Student: The target is Enhancer of rudimentary homolog: MTPIKLLVQPTQRPEGRTYAEYGSVNECMEGICKMYEEHLKRLNPLSQSITYGVSQLFEFIDRMVDLSCLVFREDTQTYKPHSREWVKERIYMLLSQQAQRDESE

The starting nanobody, numbered sequentially along its chain, is: EVQLVESGGGLVQPGGSLRLSCAASGFFVSFASLSWVRQAPGKGLEWIGRIRASGTINYNPSLKSLVTISRDNSKNTLYLQMNSLRAEDTATYYCARRVGKGNGKSYWGQGTTVTVSS

Tutor: The structures and binding outcomes here are all predictions, with no experimental measurements behind them.

Student: What does the first swap, Val99→Ile in the nanobody's CDR3, do?

Tutor: Predicted affinity is about the same, so the starting design remains the current lead. Both side chains rest against the target's Asp102. Elsewhere, binder Lys101 gains a contact with target Glu105, while binder Phe31 loses one with target Ala99.

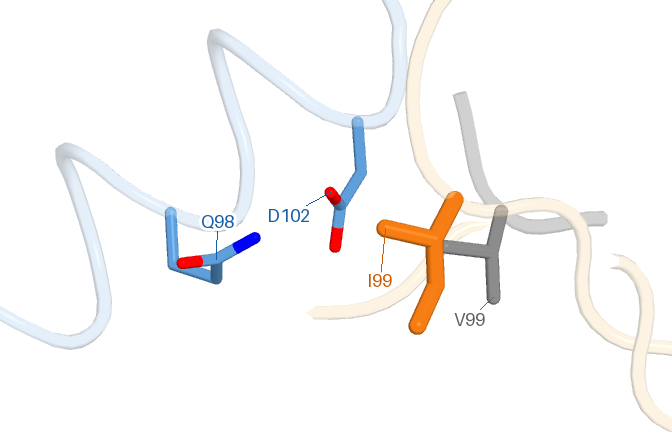
Val99→Ile, with the old side chain in gray, the new one in orange and target Gln98 and Asp102 in blue. Throughout, dashed lines are the polar contacts of just the one model drawn; the discussion ignores those that don't recur across predictions.

Student: What about Phe28→Val, in CDR1?

Tutor: It comes out behind in the prediction. The phenylalanine ring lies against the target's Tyr52, Gly53, Val54 and Leu95. With valine there is no reliable model of the complex, but it is probably too small to cover that largely nonpolar patch.

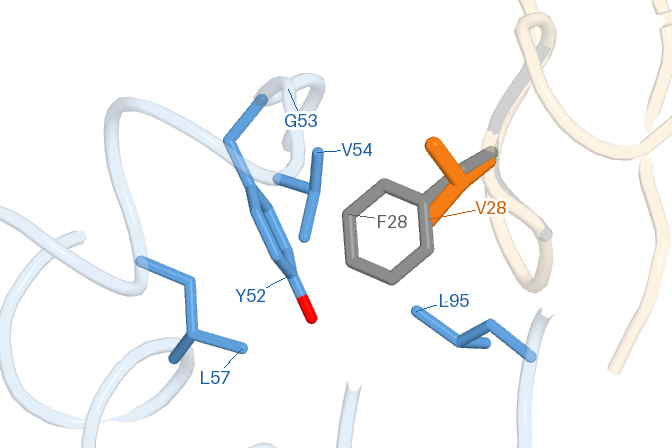
Phe28→Val, overlaid on the earlier pose, with target Tyr52, Val54 and Leu95.

Student: And Phe28→Leu?

Tutor: That is inferior by the score, and the binder's placement is again uncertain. Leucine is hydrophobic and longer than valine, which suggests that greasiness alone cannot replace the ring's contacts.

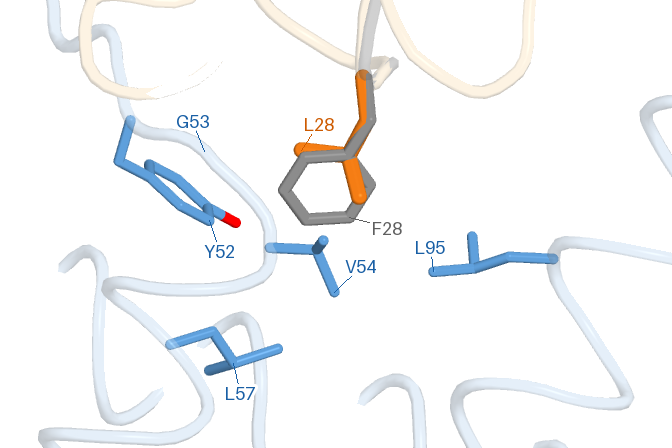
Phe28→Leu, overlaid on the earlier pose, beside target Tyr52, Val54 and Leu95.

Student: How does Ser33→Asp, also in CDR1, fare?

Tutor: Predicted affinity is lower. Serine just grazes the target's Glu103, and the variant has no dependable pose. Two negative charges side by side may repel.

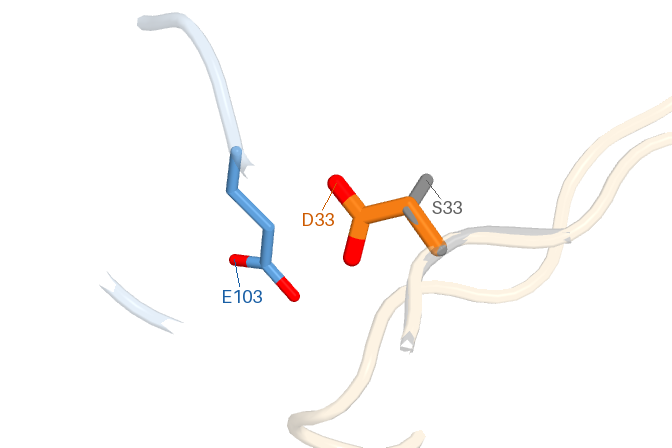
Ser33→Asp, overlaid on the earlier pose, with target Glu103.

Student: What happens with Phe28→Gln?

Tutor: It falls behind the current lead in the prediction. No clear binding arrangement emerges, and a polar amide is plausibly a poor partner for the target's Val54 and Leu95.

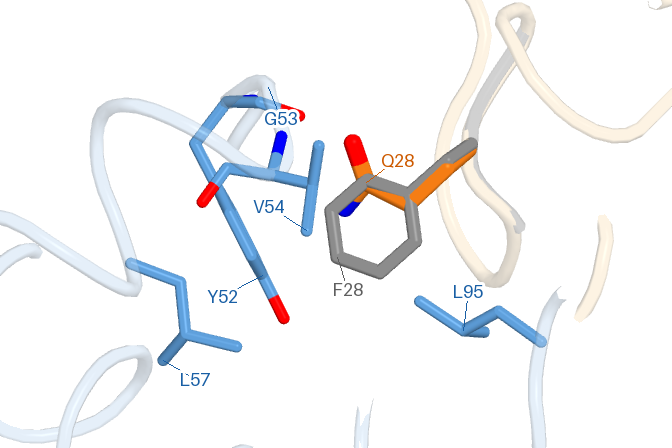
Phe28→Gln, placed on the earlier pose, with target Tyr52, Val54 and Leu95.

Student: And Phe28→His?

Tutor: By the score it is inferior, with no trustworthy pose. Histidine keeps a flat ring, but one that is probably too small and polar for the patch phenylalanine covers.

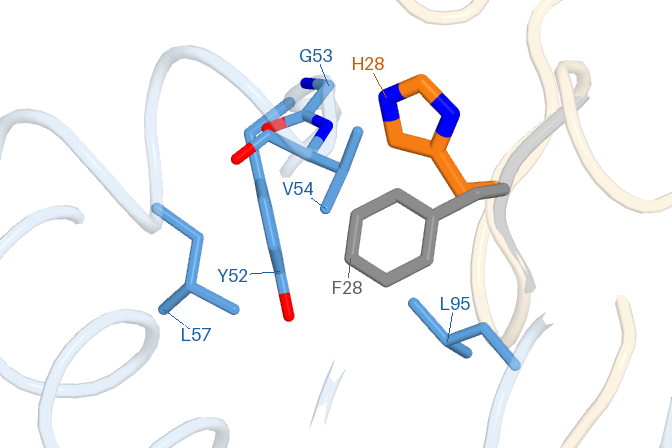
Phe28→His, placed on the earlier pose, beside target Tyr52, Val54 and Leu95.

Student: This round has Ser30→Asn, in CDR1. What is the result?

Tutor: It is roughly level in the prediction and is not kept. Either residue only brushes the target's Val54. Binder Lys101 picks up target Glu105, but binder Phe31 loses target Ala99, and framework Ser74 loses its backbone hydrogen bond with target Gln56.

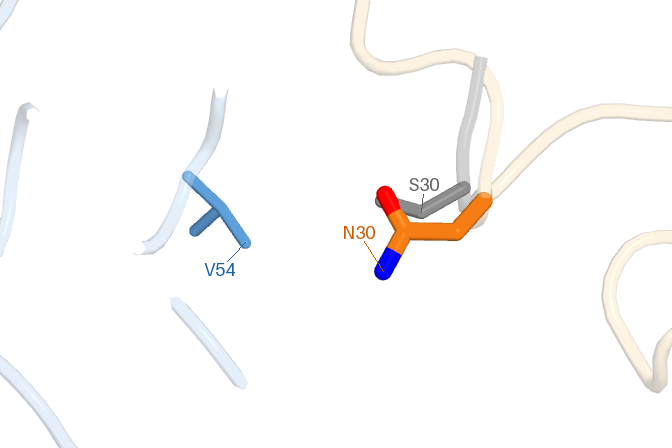
Ser30→Asn, with target Val54.

Student: What about Ser30→Ile?

Tutor: Predicted affinity drops. Serine's light touch on the target's Val54 gives way to an uncertain complex. Isoleucine branches close to the backbone, which may crowd the loop.

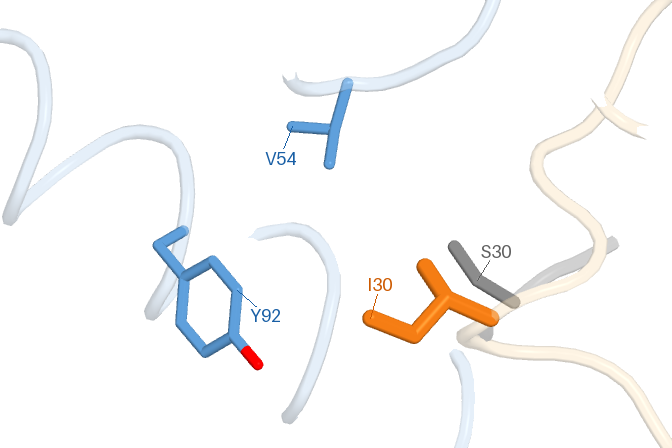
Ser30→Ile, with target Val54 and Tyr92.

Student: And Ser30→Gln?

Tutor: It comes out ahead in the prediction and becomes the current lead. Glutamine still skims the target's Val54 and now reaches Tyr92 as well. A flexible polar chain may suit this edge of the interface, though such faint contacts hardly explain the gain.

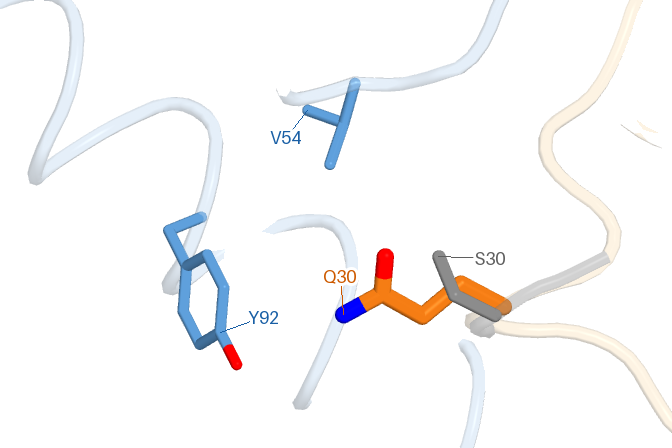
Ser30→Gln, beside target Val54 and Tyr92.

Student: With Gln30 in place, what does Arg97→Lys in CDR3 do?

Tutor: Predicted affinity is essentially unchanged, and arginine stays. Both residues form a salt bridge with the target's Asp102, so either positive group seems to serve.

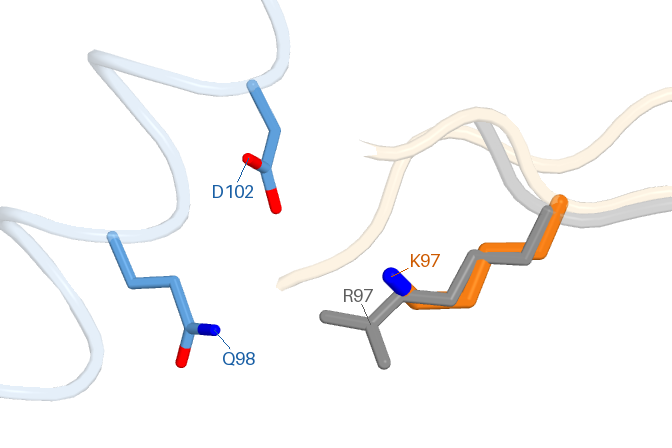
Arg97→Lys, with target Gln98 and Asp102.

Student: How does Ser33→Asp fare on this background?

Tutor: It is far inferior to the current lead by the score. Serine's slight contact with the target's Glu103 is again replaced by an unreliable pose, consistent with repulsion between carboxylates.

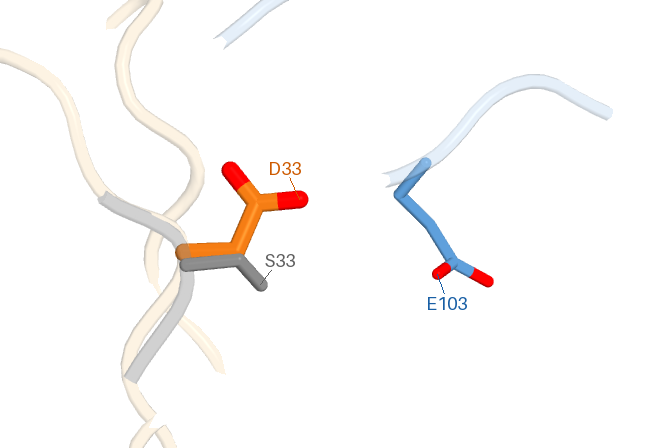
Ser33→Asp, beside target Glu103.

Student: What about Phe31→Met, in CDR1?

Tutor: Predicted affinity is much lower. The ring sits against the target's Val54, Tyr92, Leu95 and Ser96, all in helices, whereas the variant cannot be placed with confidence. Flexible methionine probably lacks the broad, rigid face this surface suits.

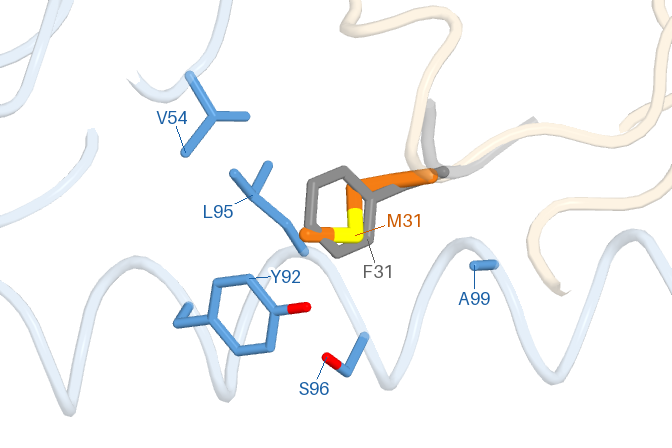
Phe31→Met, with target Val54, Tyr92, Leu95 and Ser96.

Student: And Gln30→Tyr?

Tutor: That lands far behind in the prediction. Glutamine lightly touches the target's Val54 and Tyr92, and a bulky ring may not fit there, though without a credible pose that is conjecture.

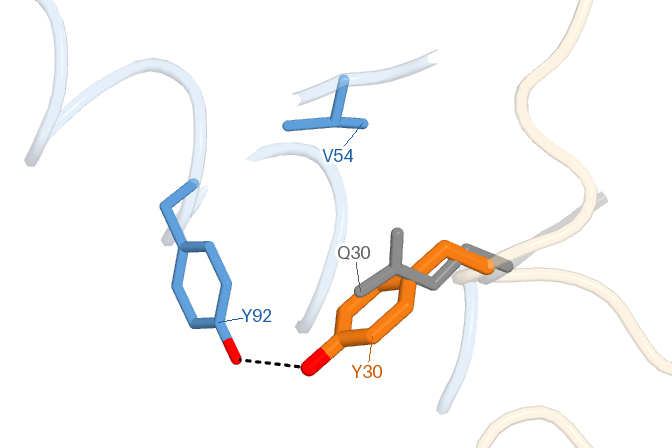
Gln30→Tyr, with target Val54 and Tyr92.

Student: This round moves to CDR2, with Ala53→Ser. What happens?

Tutor: It is superior by the score and joins Gln30 in the current lead. The backbone hydrogen bond to the target's Glu103 remains, and serine adds another hydrogen bond to the same residue. Its hydroxyl, which alanine lacks, is a natural partner for a carboxylate and likely accounts for the gain.

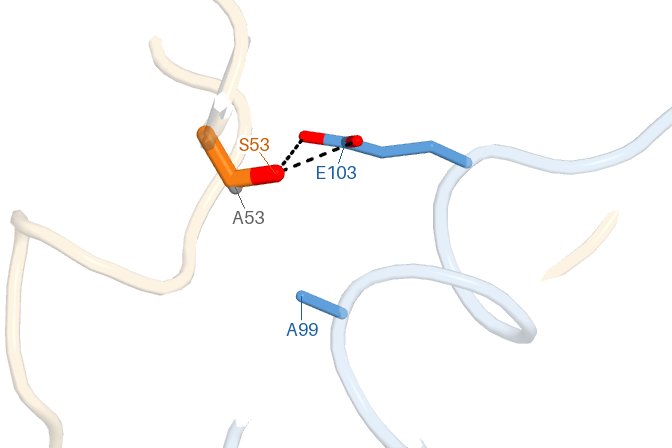
Ala53→Ser, with target Ala99 and Glu103.

Student: What does Phe31→Ile do?

Tutor: Predicted affinity falls steeply. The ring's fit against the target's Val54, Tyr92, Leu95 and Ser96 gives way to an ill-defined complex. Like methionine, isoleucine is hydrophobic, so aromatic shape or size appears to matter.

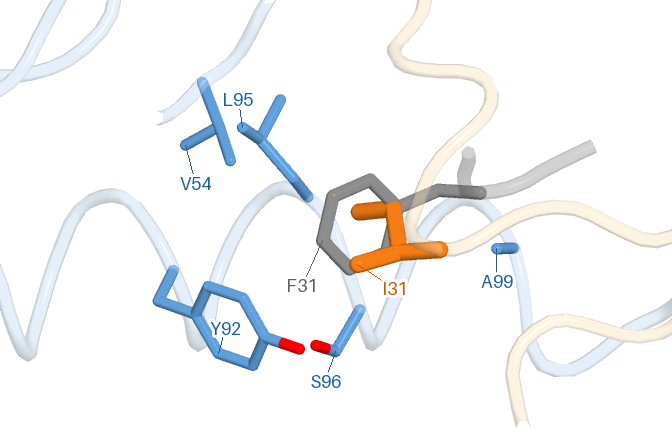
Phe31→Ile, beside target Val54, Tyr92, Leu95 and Ser96.

Student: And Ser33→Leu?

Tutor: It comes out far ahead in the prediction and is carried forward. In the current lead serine already rests against the target's Glu103, and leucine does too. The new contacts are in CDR3: binder Lys101 forms a backbone-to-backbone hydrogen bond with target Arg101 and leans on target Ser104, whose backbone bonds with that of binder Gly102. Leucine may cover the nonpolar stem of the glutamate without aspartate's repulsion, and perhaps helps CDR3 settle.

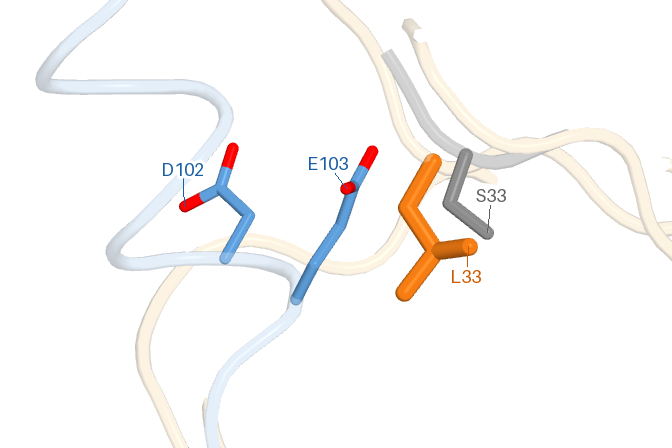
Ser33→Leu, with target Asp102 and Glu103.

Student: What about Phe28→Ala?

Tutor: It is far inferior by the score. In the current lead the ring contacts the target's Cys33 as well as Tyr52, Gly53, Val54 and Leu95. Alanine yields no convincing pose, presumably because a methyl group leaves that space empty.

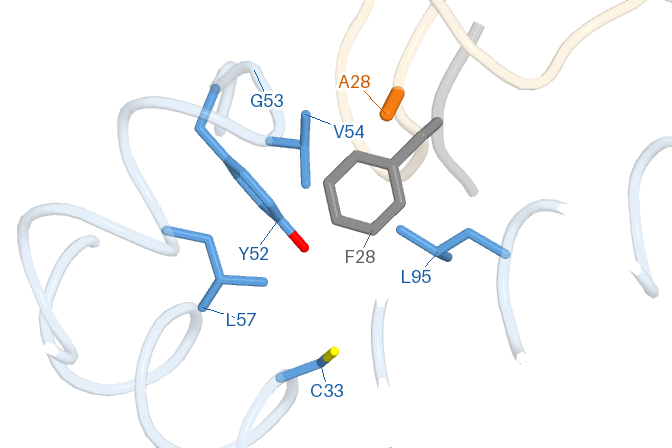
Phe28→Ala, with target Cys33, Tyr52, Val54 and Leu95.

Student: Which design ranks highest overall?

Tutor: The one with Ser30→Gln, Ala53→Ser and Ser33→Leu. Its predicted affinity is far higher than the starting design's, and its interface is modelled with moderate confidence. Its sequence is: EVQLVESGGGLVQPGGSLRLSCAASGFFVQFALLSWVRQAPGKGLEWIGRIRSSGTINYNPSLKSLVTISRDNSKNTLYLQMNSLRAEDTATYYCARRVGKGNGKSYWGQGTTVTVSS

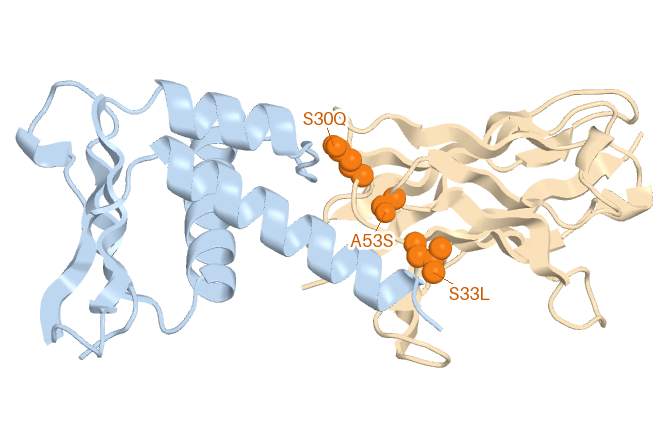
The final complex, with the target in pale blue, the binder in pale orange and the side chains that differ from the start as orange spheres.

Student: So what does this target want from a binder?

Tutor: The predictions favor phenylalanines at binder positions 28 and 31, covering the largely nonpolar surface around the target's Val54 and Leu95. Every replacement tried at either position falls behind, even the hydrophobic ones. Between them, position 30 does best with glutamine, while serine and asparagine are about equal.

Along the target's acidic stretch, they favor a positive side chain at binder position 97 for Asp102, and both a small hydrogen-bond donor at 53 and leucine at 33 for Glu103. Backbone hydrogen bonds complete the modelled interface, from CDR3 to the target's Arg101, Asp102 and Ser104, and from framework Ser74 and Lys75 to its Gln56 and Thr51.

The things to avoid, by these predictions, are giving up either phenylalanine, putting isoleucine or tyrosine at position 30, and placing a negative charge at 33 beside the target's Glu103.